# Editing a nanobody against a tetratricopeptide repeat protein

The target is a tetratricopeptide repeat protein from Enterobacteriaceae, possibly just one domain of it.

Target sequence: VRFPNSLDEVQMLQSLGDSAFARYLLGCFWYSKRRYDEAVSCWRETLEKSPDYAPAHRLLGVYSWNKQQDATQALAYLQSAVALEPDNARFLFELDFFQKLLARPVHERLTTLVERKAVVLKRDDLTAELLSLWNASGHYADAAAILDTRVF

Starting nanobody, numbered sequentially along its chain: QVQLQESGGGLVQAGGSLRLSCTASGRTDILATMGWFRQAPGKDREFVAAIDTADGRKDNAGSVKGRFTISRDNAKNTVYLQMNSLKPEDTAVYYCAANKIIGSRRLEYYQYWGQGTQVTVSS

In silico complex, binder last:
């Protein structure tokens, strides 16, 4: 049992004050201890203090899928995270993952990725998804242009 | 570009009911939250209710809890505010609002606004 260590860790995190950041970190701590109700409560408090706190949106999305198998809720949270940090390739990858899981139309996924093409091209996995979507929609020239610019 | 259009306002007696509608058009795929704010004469605009567009999670202001219900028709990109047990203090211009992020009651996070619809509750 780690009760004394867990109490010391909680007290230390609580000493960081009542900021969105402090609530966010406390939530991450609870999640690492598999205290999911407490983690979610902390992240929701983070968003009450700072609705624009993108990492909390992302983690609520991760929770929604991993613990509730709710891909719709996960997608909604990831949409918020991407809207707040549009240059974050990790968030964009996760957003598209849930769009794909929910079988969103090709044109919707393509619109999302093309709008942030420079971010997409920073990751091989996202680039592959964009190429796949262009091929599926008949945009062969766009796909070929990207392949022509990559070094073999 | 998102456009919001309200309808359903009007005059109603205290204790009565009214249903407001708000239809979104344009780039509705980017919207995460739709909801309602209201502004009584001489007062600041205040949060009434909101619904997350993907998962349907709802949030209601304490002053309307149990009396007002927000709902969404996904097929029509439309949210509704069912207002029951109306009181004279509910008299206000009701504004539909929408946002790209989830779960805020804070006015400054809503980017898209309708023109408003008047609700008047008589004694």
């Amino acid at each position: 049992v780690r009760f004394p260590n867990s109490l010391d860790e909680v007290q230390m995190l609580q000493s960081l004050g009542d900021s969105a950041f402090a609530r966010y970190l406390l939530g991450c701590f609870w999640y690492s201890k598999r205290r999911y109700d407490e983690a979610v409560s902390c992240w929701r408090e983070t968003l009450e203090k700072s609705p624009d706190y993108a990492p909390a949106h992302r983690l609520l999305g991760v929770y929604s899928w991993n613990k509730q198998q709710d891909a719709t809720q996960a997608l909604a949270y990831l949409q918020s995270a991407v809207a707040l940090e549009p240059d974050n390739a990790r968030f964009l990858f996760e957003l598209d993952f849930f769009q794909k899981l929910l079988a969103r139309p090709v044109h919707e996924r393509l619109t999302t990725l093309v709008e942030r093409k420079a971010v997409v091209l920073k990751r091989d996995d996202l680039t592959a998804e964009l190429l796949s979507l262009w091929n599926a929609s008949g945009h062969y020239a766009d796909a070929a242009a990207i392949l022509d610019t990559r070094v073999f | 570009q998102v456009q919001l259009q309200e309808s359903g306002g009007g005059l109603v007696q205290a204790g009565g009911s009214l249903r407001l509608s708000c239809t979104a058009s344009g780039r509705t795929d980017i919207l995460a939250t739709m909801g309602w704010f209201r502004q009584a004469p001489g007062k600041d605009r205040e949060f009434v209710a909101a619904i997350d567009t993907a998962d349907g999670r709802k949030d209601n202001a304490g002053s309307v809890k149990g009396r007002f219900t927000i709902s969404r028709d996904n097929a029509k990109n439309t949210v509704y505010l069912q207002m029951n047990s109306l009181k004279p203090e509910d008299t206000a211009v009701y504004y539909c609002a929408a946002n790209k992020i989830i779960g805020s009651r804070r006015l400054e996070y809503y980017q898209y606004w309708g023109q408003g619809t008047q609700v008047t509750v008589s004694s």

Every structure and every effect on binding described here is a computed prediction, not a measurement.

## Ile102Ser + Arg106Phe + Tyr109Arg

Is Ile102Ser + Arg106Phe + Tyr109Arg predicted to enhance affinity, reduce it or be neutral?

Result: Affinity-reducing, in the prediction.

Each variant is compared with the template, the best design so far, which here is the starting nanobody. In its CDR3 loop, Ile102 rests against the target's Ala76 and Tyr77, Arg106 hydrogen-bonds to the target's Lys49 backbone, and Tyr109 lies against the target's Pro51 and Asp52. The variant cannot be placed reliably, and no single edit can be blamed. The template stays.

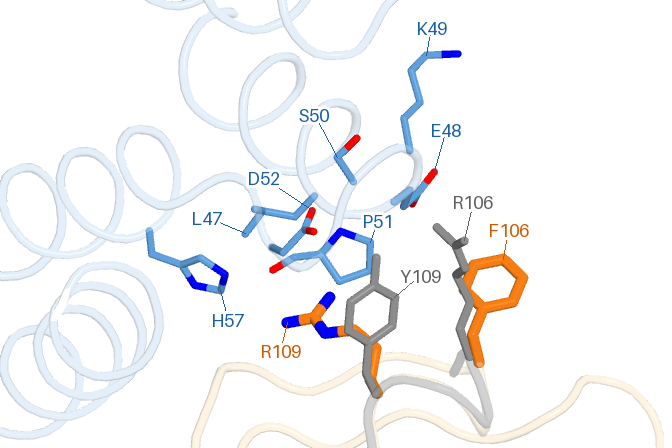
Arg106Phe and Tyr109Arg overlaid on the template's pose near the target's Lys49, Pro51 and Asp52, with old side chains gray, new ones orange and target residues blue. In every panel, a dashed line is a polar contact in that particular model; a bond that most other predictions lack is treated as absent in the text.

## Arg27Lys + Ala54Leu

Does Arg27Lys + Ala54Leu improve predicted binding?

Result: No, it makes predicted binding worse.

Arg27 in CDR1 forms a salt bridge with the target's Glu115, while Ala54 in CDR2 grazes the target's Thr72 and Ala76. Lysine keeps the charge but has less reach, and leucine may crowd the target's helix. These are guesses, since the variant's pose is uncertain. Neither edit is kept.

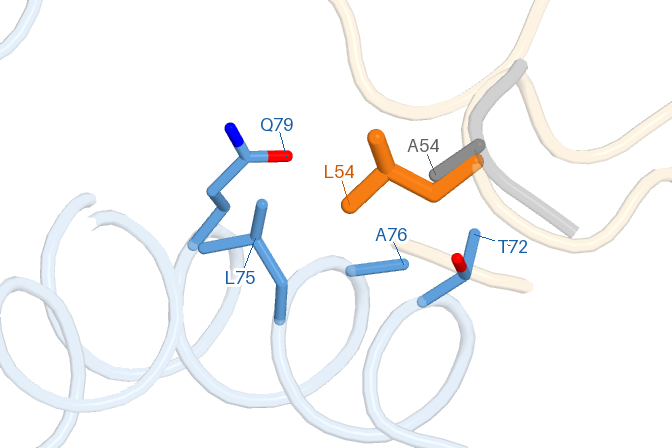
Ala54Leu overlaid on the template's pose beside the target's Thr72 and Ala76.

## Thr53Trp

Suppose someone swaps in Thr53Trp. Would that be a predicted upgrade?

Result: No, more of a wash in the model.

Neither threonine nor tryptophan at this CDR2 position holds a lasting contact with the target. The large ring presumably adds little because it has nothing to bind. The template keeps Thr53.

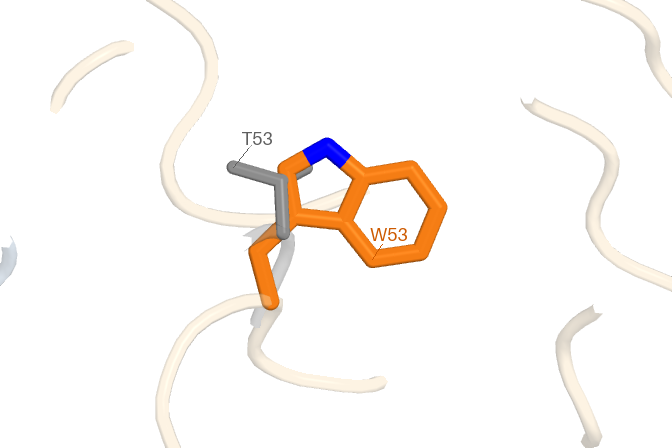
Thr53Trp, with no target residue close enough to be drawn.

## Lys100Phe

What is Lys100Phe expected to do to affinity?

Result: It lowers predicted affinity.

Lys100 in CDR3 leans on the target's Ala83. An aromatic ring might seem a natural partner for alanine, but the variant has no dependable pose. The rigid, bulky ring may fit poorly where a flexible chain can adjust. The edit is dropped.

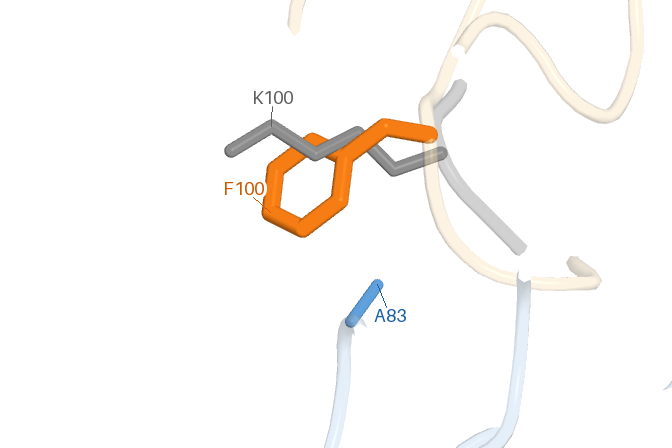
Lys100Phe overlaid on the template's pose next to the target's Ala83.

## Lys100Pro + Ile101Leu + Ser104Arg

What is the modelled binding consequence of Lys100Pro + Ile101Leu + Ser104Arg?

Result: Decline.

All of these CDR3 residues touch the target: Lys100 meets Ala83, Ile101 meets Pro51, Ser80 and Leu84, and Ser104 meets Pro51. Proline restricts the backbone, leucine moves a branch point and arginine adds bulk and charge. Any of these could disturb the loop, and the unreliable pose cannot say which. The template stands.

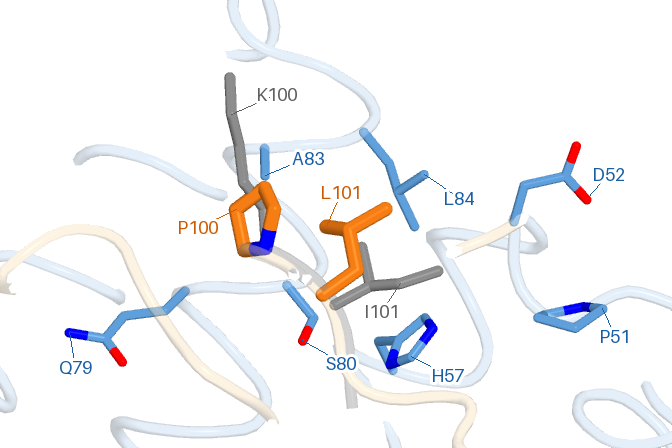
Ile101Leu and Lys100Pro overlaid on the template's pose near the target's Pro51, Ser80, Ala83 and Leu84.

## Ile101Lys

How would you categorise the predicted effect of Ile101Lys on affinity?

Result: Affinity-reducing, as computed.

Ile101 sits in a largely nonpolar patch formed by the target's Pro51, Ser80 and Leu84. With lysine, the nanobody no longer docks convincingly. Burying a charge there is probably costly, and this lone edit shows that the position matters. Isoleucine stays.

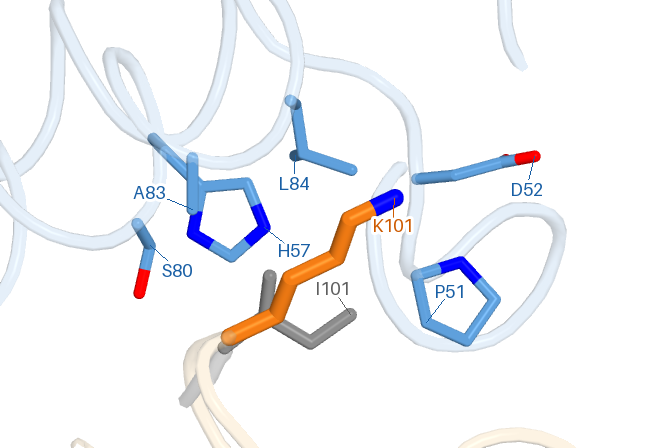
Ile101Lys overlaid on the template's pose among the target's Pro51, Ser80 and Leu84.

## Asn99Ser + Lys100Gln

Is Asn99Ser + Lys100Gln expected to improve binding?

Result: Yes, predicted binding improves.

CDR3 position 99 has no stable target contact before or after. Gln100 only brushes the target's Ser80 and Ala83, where lysine leaned on Ala83, and the binder's Arg57 now lies against the target's Arg44. The contacts do not clearly explain the gain, though a neutral, flexible side chain may suit position 100. Both edits enter the template.

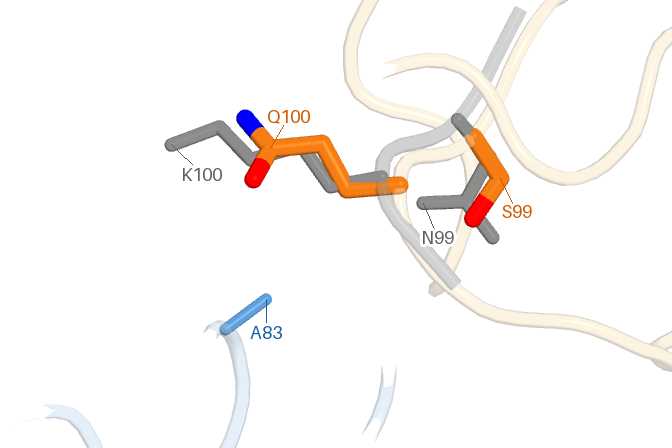
Lys100Gln and Asn99Ser with the target's Ala83.

## Asp29Phe + Leu31Ile + Ala32Asn

Would swapping in Asp29Phe + Leu31Ile + Ala32Asn upgrade modelled binding?

Result: Yes, a predicted upgrade.

In CDR1, Asp29 only skims the target's Gln79. Phe29 makes a backbone hydrogen bond to that residue and lays its ring against the target's Glu108 and Thr111. Ala32 scarcely reaches the target's Ser80, whereas Asn32 hydrogen-bonds to it and to the Ala76 backbone. Position 31 stays out of steady contact.

The new ring and amide plausibly outweigh the contacts that the binder's Asp55 and Arg57 lose with the target's Gln73 and Arg44. All three edits are carried forward.

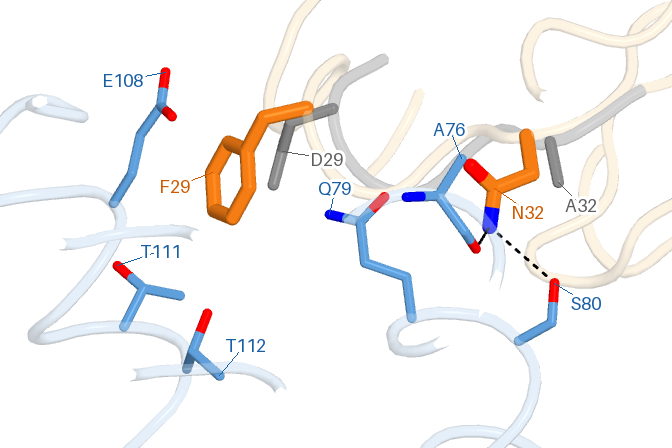
Asp29Phe and Ala32Asn beside the target's Ala76, Gln79, Ser80, Glu108 and Thr111.

## Arg27Pro + Phe29Leu

What does Arg27Pro + Phe29Leu do to computed affinity?

Result: It lowers it.

Pro27 cannot form arginine's salt bridge with the target's Glu115. Leu29 still meets the target's Glu108 but gives up the Thr111 contact and the backbone hydrogen bond to Gln79. Either edit could be loosening CDR1, and neither is kept.

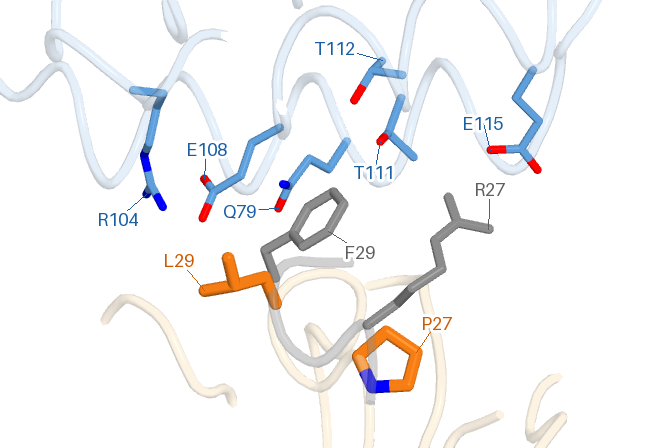
Phe29Leu and Arg27Pro near the target's Gln79, Glu108, Thr111 and Glu115.

## Arg27Tyr + Arg57Asp

Which word describes the predicted binding consequence of Arg27Tyr + Arg57Asp?

Result: Decline, and a large one.

Arg57 in CDR2 sits near the target's Arg44, so reversing its charge looks attractive on paper. However, the target's Glu48 is also nearby and might repel aspartate, while Tyr27 removes the charge that pairs with the target's Glu115. With no trustworthy pose, the causes cannot be separated. Both arginines stay.

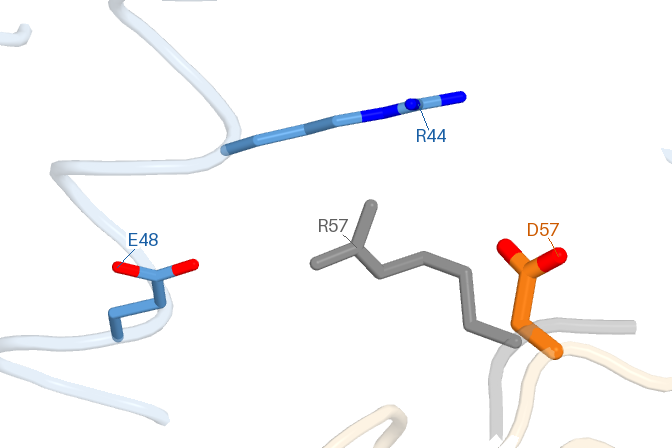
Arg57Asp overlaid on the template's pose near the target's Arg44 and Glu48.

## Asp52Thr + Thr53Leu

Is the predicted effect of Asp52Thr + Thr53Leu affinity-enhancing, affinity-reducing or neutral?

Result: Affinity-enhancing, in the model.

Neither of these binder CDR2 positions touches the target consistently, before or after, so contacts offer no explanation. Removing a charge or altering the loop's preferred shape might help indirectly. Both edits join the template.

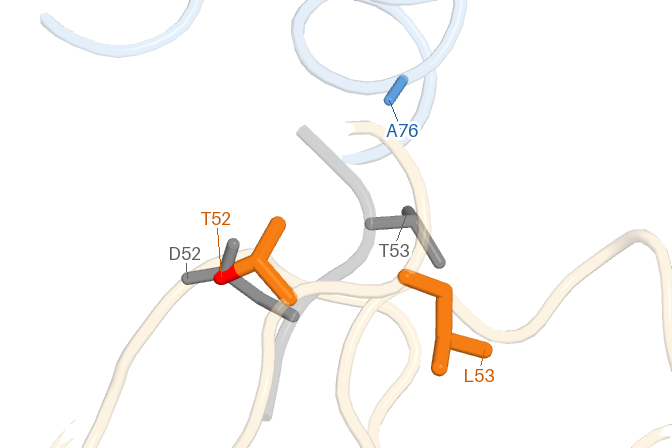
Thr53Leu and Asp52Thr with the target's Ala76.

## Tyr109Gln + Gln111Pro

Does Tyr109Gln + Gln111Pro improve modelled binding?

Result: Yes, in the prediction.

In CDR3, Tyr109 lies against the target's Pro51 and Asp52, hydrogen-bonding to the latter. Gln109 only grazes the target's Asp52 and Leu84, and binder position 111 has no steady contact either way.

Elsewhere, Ala54 settles against the target's Thr72 and Gln73, and Asn32 switches a hydrogen bond from the target's Ser80 to Gln79. Arg27 loses its salt bridge, and Ile101 leaves the target's Pro51. The benefit may come from this overall resettling. Both edits are kept.

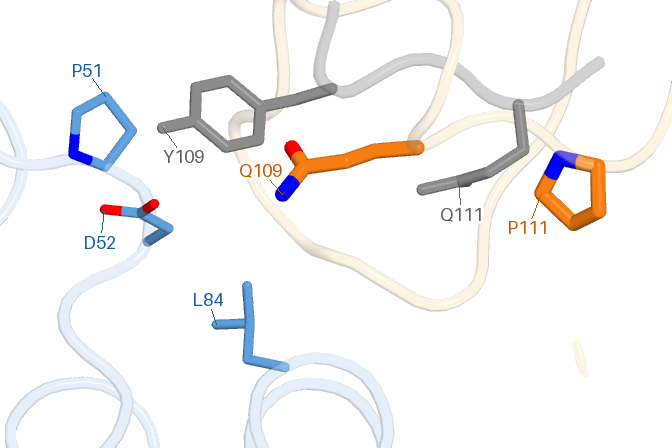
Tyr109Gln and Gln111Pro near the target's Pro51, Asp52 and Leu84.

## Ile30Leu

Suppose Ile30Leu goes in. Is that an upgrade for predicted binding?

Result: Yes, a computed upgrade.

Both side chains at this CDR1 position just brush the target's Thr111, so no new contact accounts for the gain. Leucine branches farther from the backbone, which may let the loop sit more comfortably. The variant becomes the template.

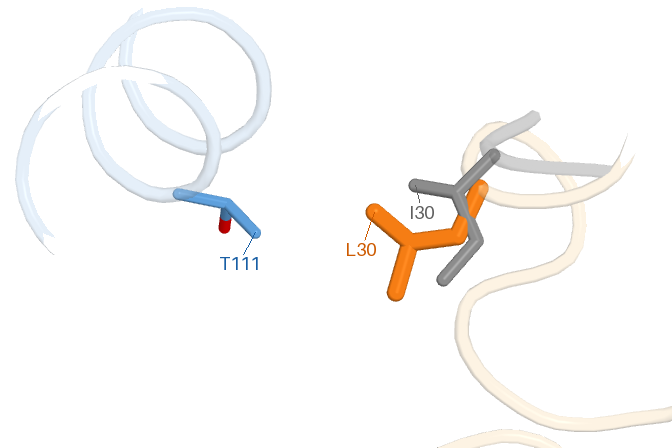
Ile30Leu next to the target's Thr111.

## Arg57Tyr + Gln100Met

What is the expected effect of Arg57Tyr + Gln100Met on affinity?

Result: Predicted affinity falls.

In the template, Arg57 again rests against the target's Arg44 despite their like charges, and Tyr57 loses that contact. Met100 presses against the target's Gln79 and Ala83, which glutamine only skims. Either the CDR2 loss outweighs this closer fit, or position 100 prefers a polar residue. The template is unchanged.

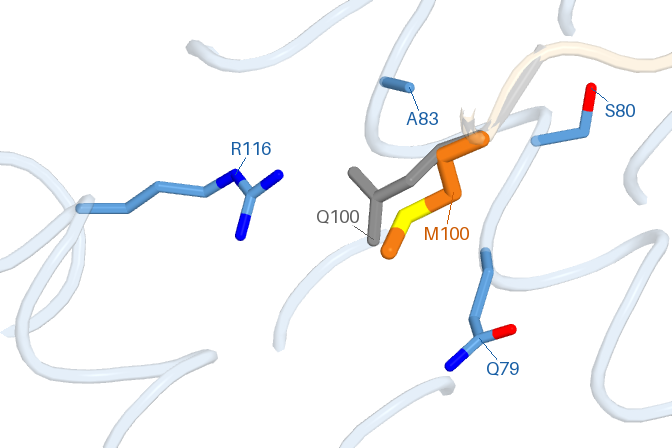
Gln100Met among the target's Gln79, Ser80, Ala83 and Arg116.

## Asn32Ser + Gly103Tyr

What does Asn32Ser + Gly103Tyr bring to predicted binding?

Result: Decline.

The shorter Ser32 keeps a hydrogen bond to the target's Gln79 but loses asparagine's hold on Ala76. In CDR3, Gly103 hardly reaches the target's Pro51, while Tyr103 meets the target's Leu47 and Tyr77 and hydrogen-bonds to the latter. The binder's Leu30 and Gln100 also gain contacts. These additions may not make up for losing the Ala76 contact or glycine's backbone freedom. Both edits are discarded.

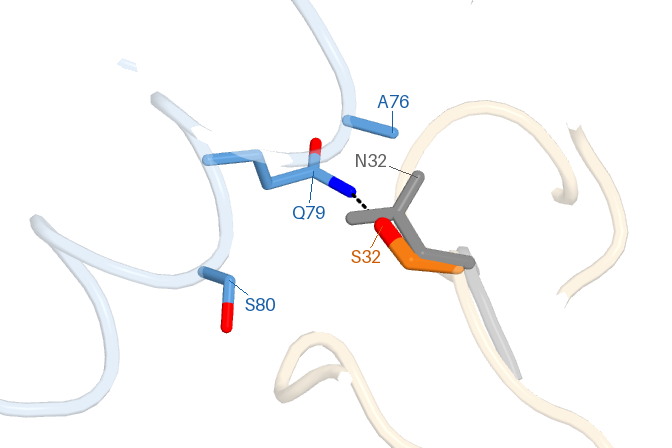
Asn32Ser beside the target's Ala76, Gln79 and Ser80.

## Arg27Ser + Ile102Ser

Which affinity category do you predict for Arg27Ser + Ile102Ser?

Result: Strongly affinity-reducing, as modelled.

Arg27 by now only grazes the target's Thr111, and serine loses even that. Ser102 keeps the backbone hydrogen bond to the target's Ser80 but gives up isoleucine's snug fit against Ala76, Tyr77 and Ser80. CDR1 gains backbone hydrogen bonds to the target's Gln79, while Gln109 loses one it makes to the target's Asp52 in the template. The lost nonpolar contact is the likeliest cause, though it is not isolated. The template stays.

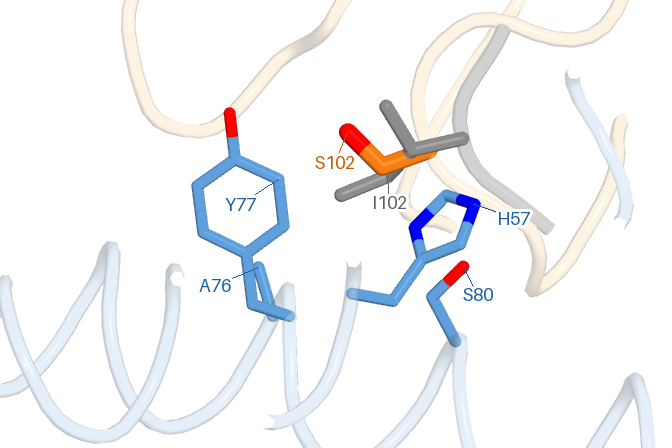
Ile102Ser near the target's Ala76, Tyr77 and Ser80.

## Phe29Ile + Arg57Lys

Is binding predicted to improve with Phe29Ile + Arg57Lys?

Result: No, predicted binding is far worse.

Ile29 only skims the target's Gln79, Arg104 and Glu108, where the ring covered Glu108 and Thr111. Lys57 keeps the like charge near the target's Arg44 without arginine's close contact. Ala54 also leaves the target's Thr72, although Arg27 moves against the target's Thr111. Both positions may need a flat group, which neither replacement has. Neither edit is kept.

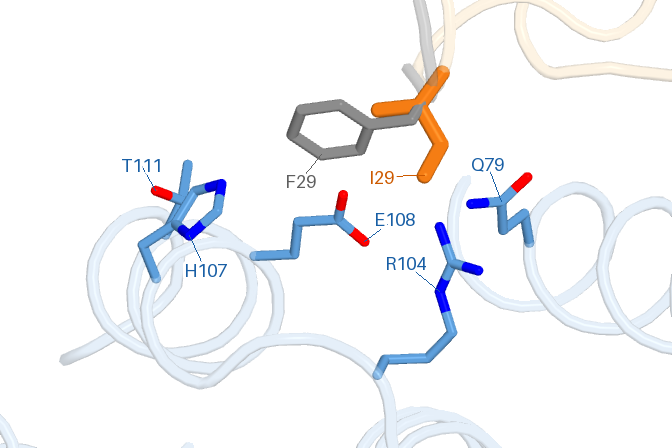
Phe29Ile near the target's Gln79, Arg104, Glu108 and Thr111.

## Leu30Tyr + Ala54Gly

Would Leu30Tyr + Ala54Gly be an upgrade for computed binding?

Result: No, a large predicted downgrade.

Gly54 lacks the methyl group that rests on the target's Thr72 and Gln73. Tyr30 brushes the target's Gln79 and Glu108 instead of Thr111, the pose shifts, and Phe29 loses its contact with the target's Thr111. Extra bulk in CDR1, lost support in CDR2 or both may unseat the nanobody. The template stands.

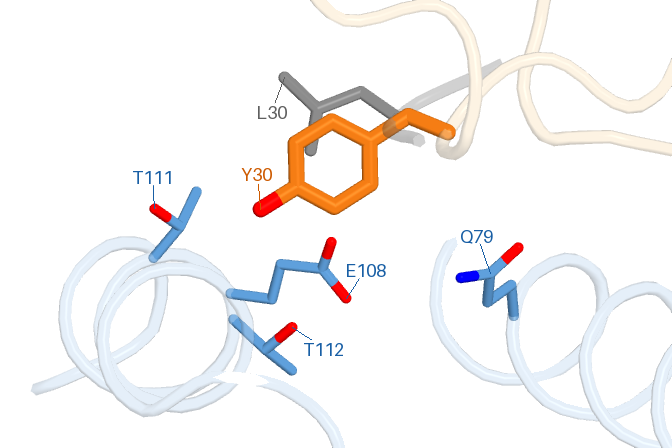
Leu30Tyr near the target's Gln79, Glu108 and Thr111.

## The best design

The best design is the template reached with Ile30Leu. It carries Asp29Phe + Ile30Leu + Leu31Ile + Ala32Asn + Asp52Thr + Thr53Leu + Asn99Ser + Lys100Gln + Tyr109Gln + Gln111Pro. It is predicted to bind far better than the starting nanobody, with a confidently modelled interface.

Final sequence: QVQLQESGGGLVQAGGSLRLSCTASGRTFLINTMGWFRQAPGKDREFVAAITLADGRKDNAGSVKGRFTISRDNAKNTVYLQMNSLKPEDTAVYYCAASQIIGSRRLEQYPYWGQGTQVTVSS

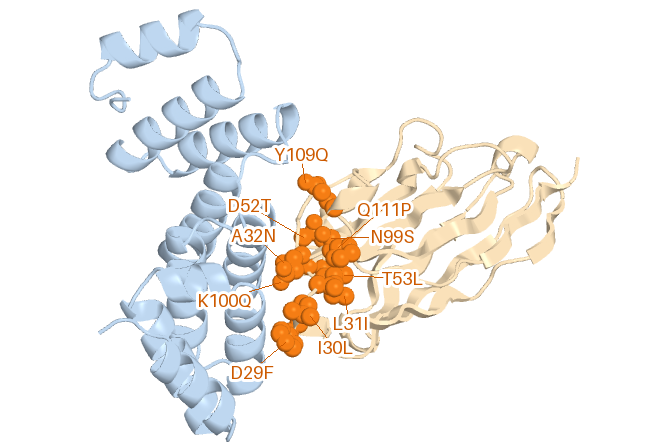
The whole final complex, with the target pale blue, the binder pale orange and the side chains that differ from the start as orange spheres.

## What this target wants from a binder

The predictions favor a binder that grips the target's helix from Thr72 to Leu84. In CDR3, that means branched nonpolar side chains: Ile101 against the target's Ala83 and Leu84, and Ile102 against its Ala76, Tyr77 and Ser80. Asn32 offers an amide to the target's Ala76 backbone and Gln79, and Ala54 fits a small methyl group against its Thr72 and Gln73.

Around this core, the models favor an aromatic Phe29 over the target's Glu108 and Thr111, leucine at binder position 30, and Arg57 against the target's Arg44. The target's Asp52 takes a salt bridge from Arg106 and a hydrogen bond from Gln109.

The clearest things to avoid, each tried alone, are lysine at binder position 101 and phenylalanine at 100. Evidence from combined edits also argues against shrinking residues 29, 32 or 102, resizing Ala54, or replacing Arg27 or Arg57. Neither extra contacts nor removing a like-charge pair guarantees better predicted binding.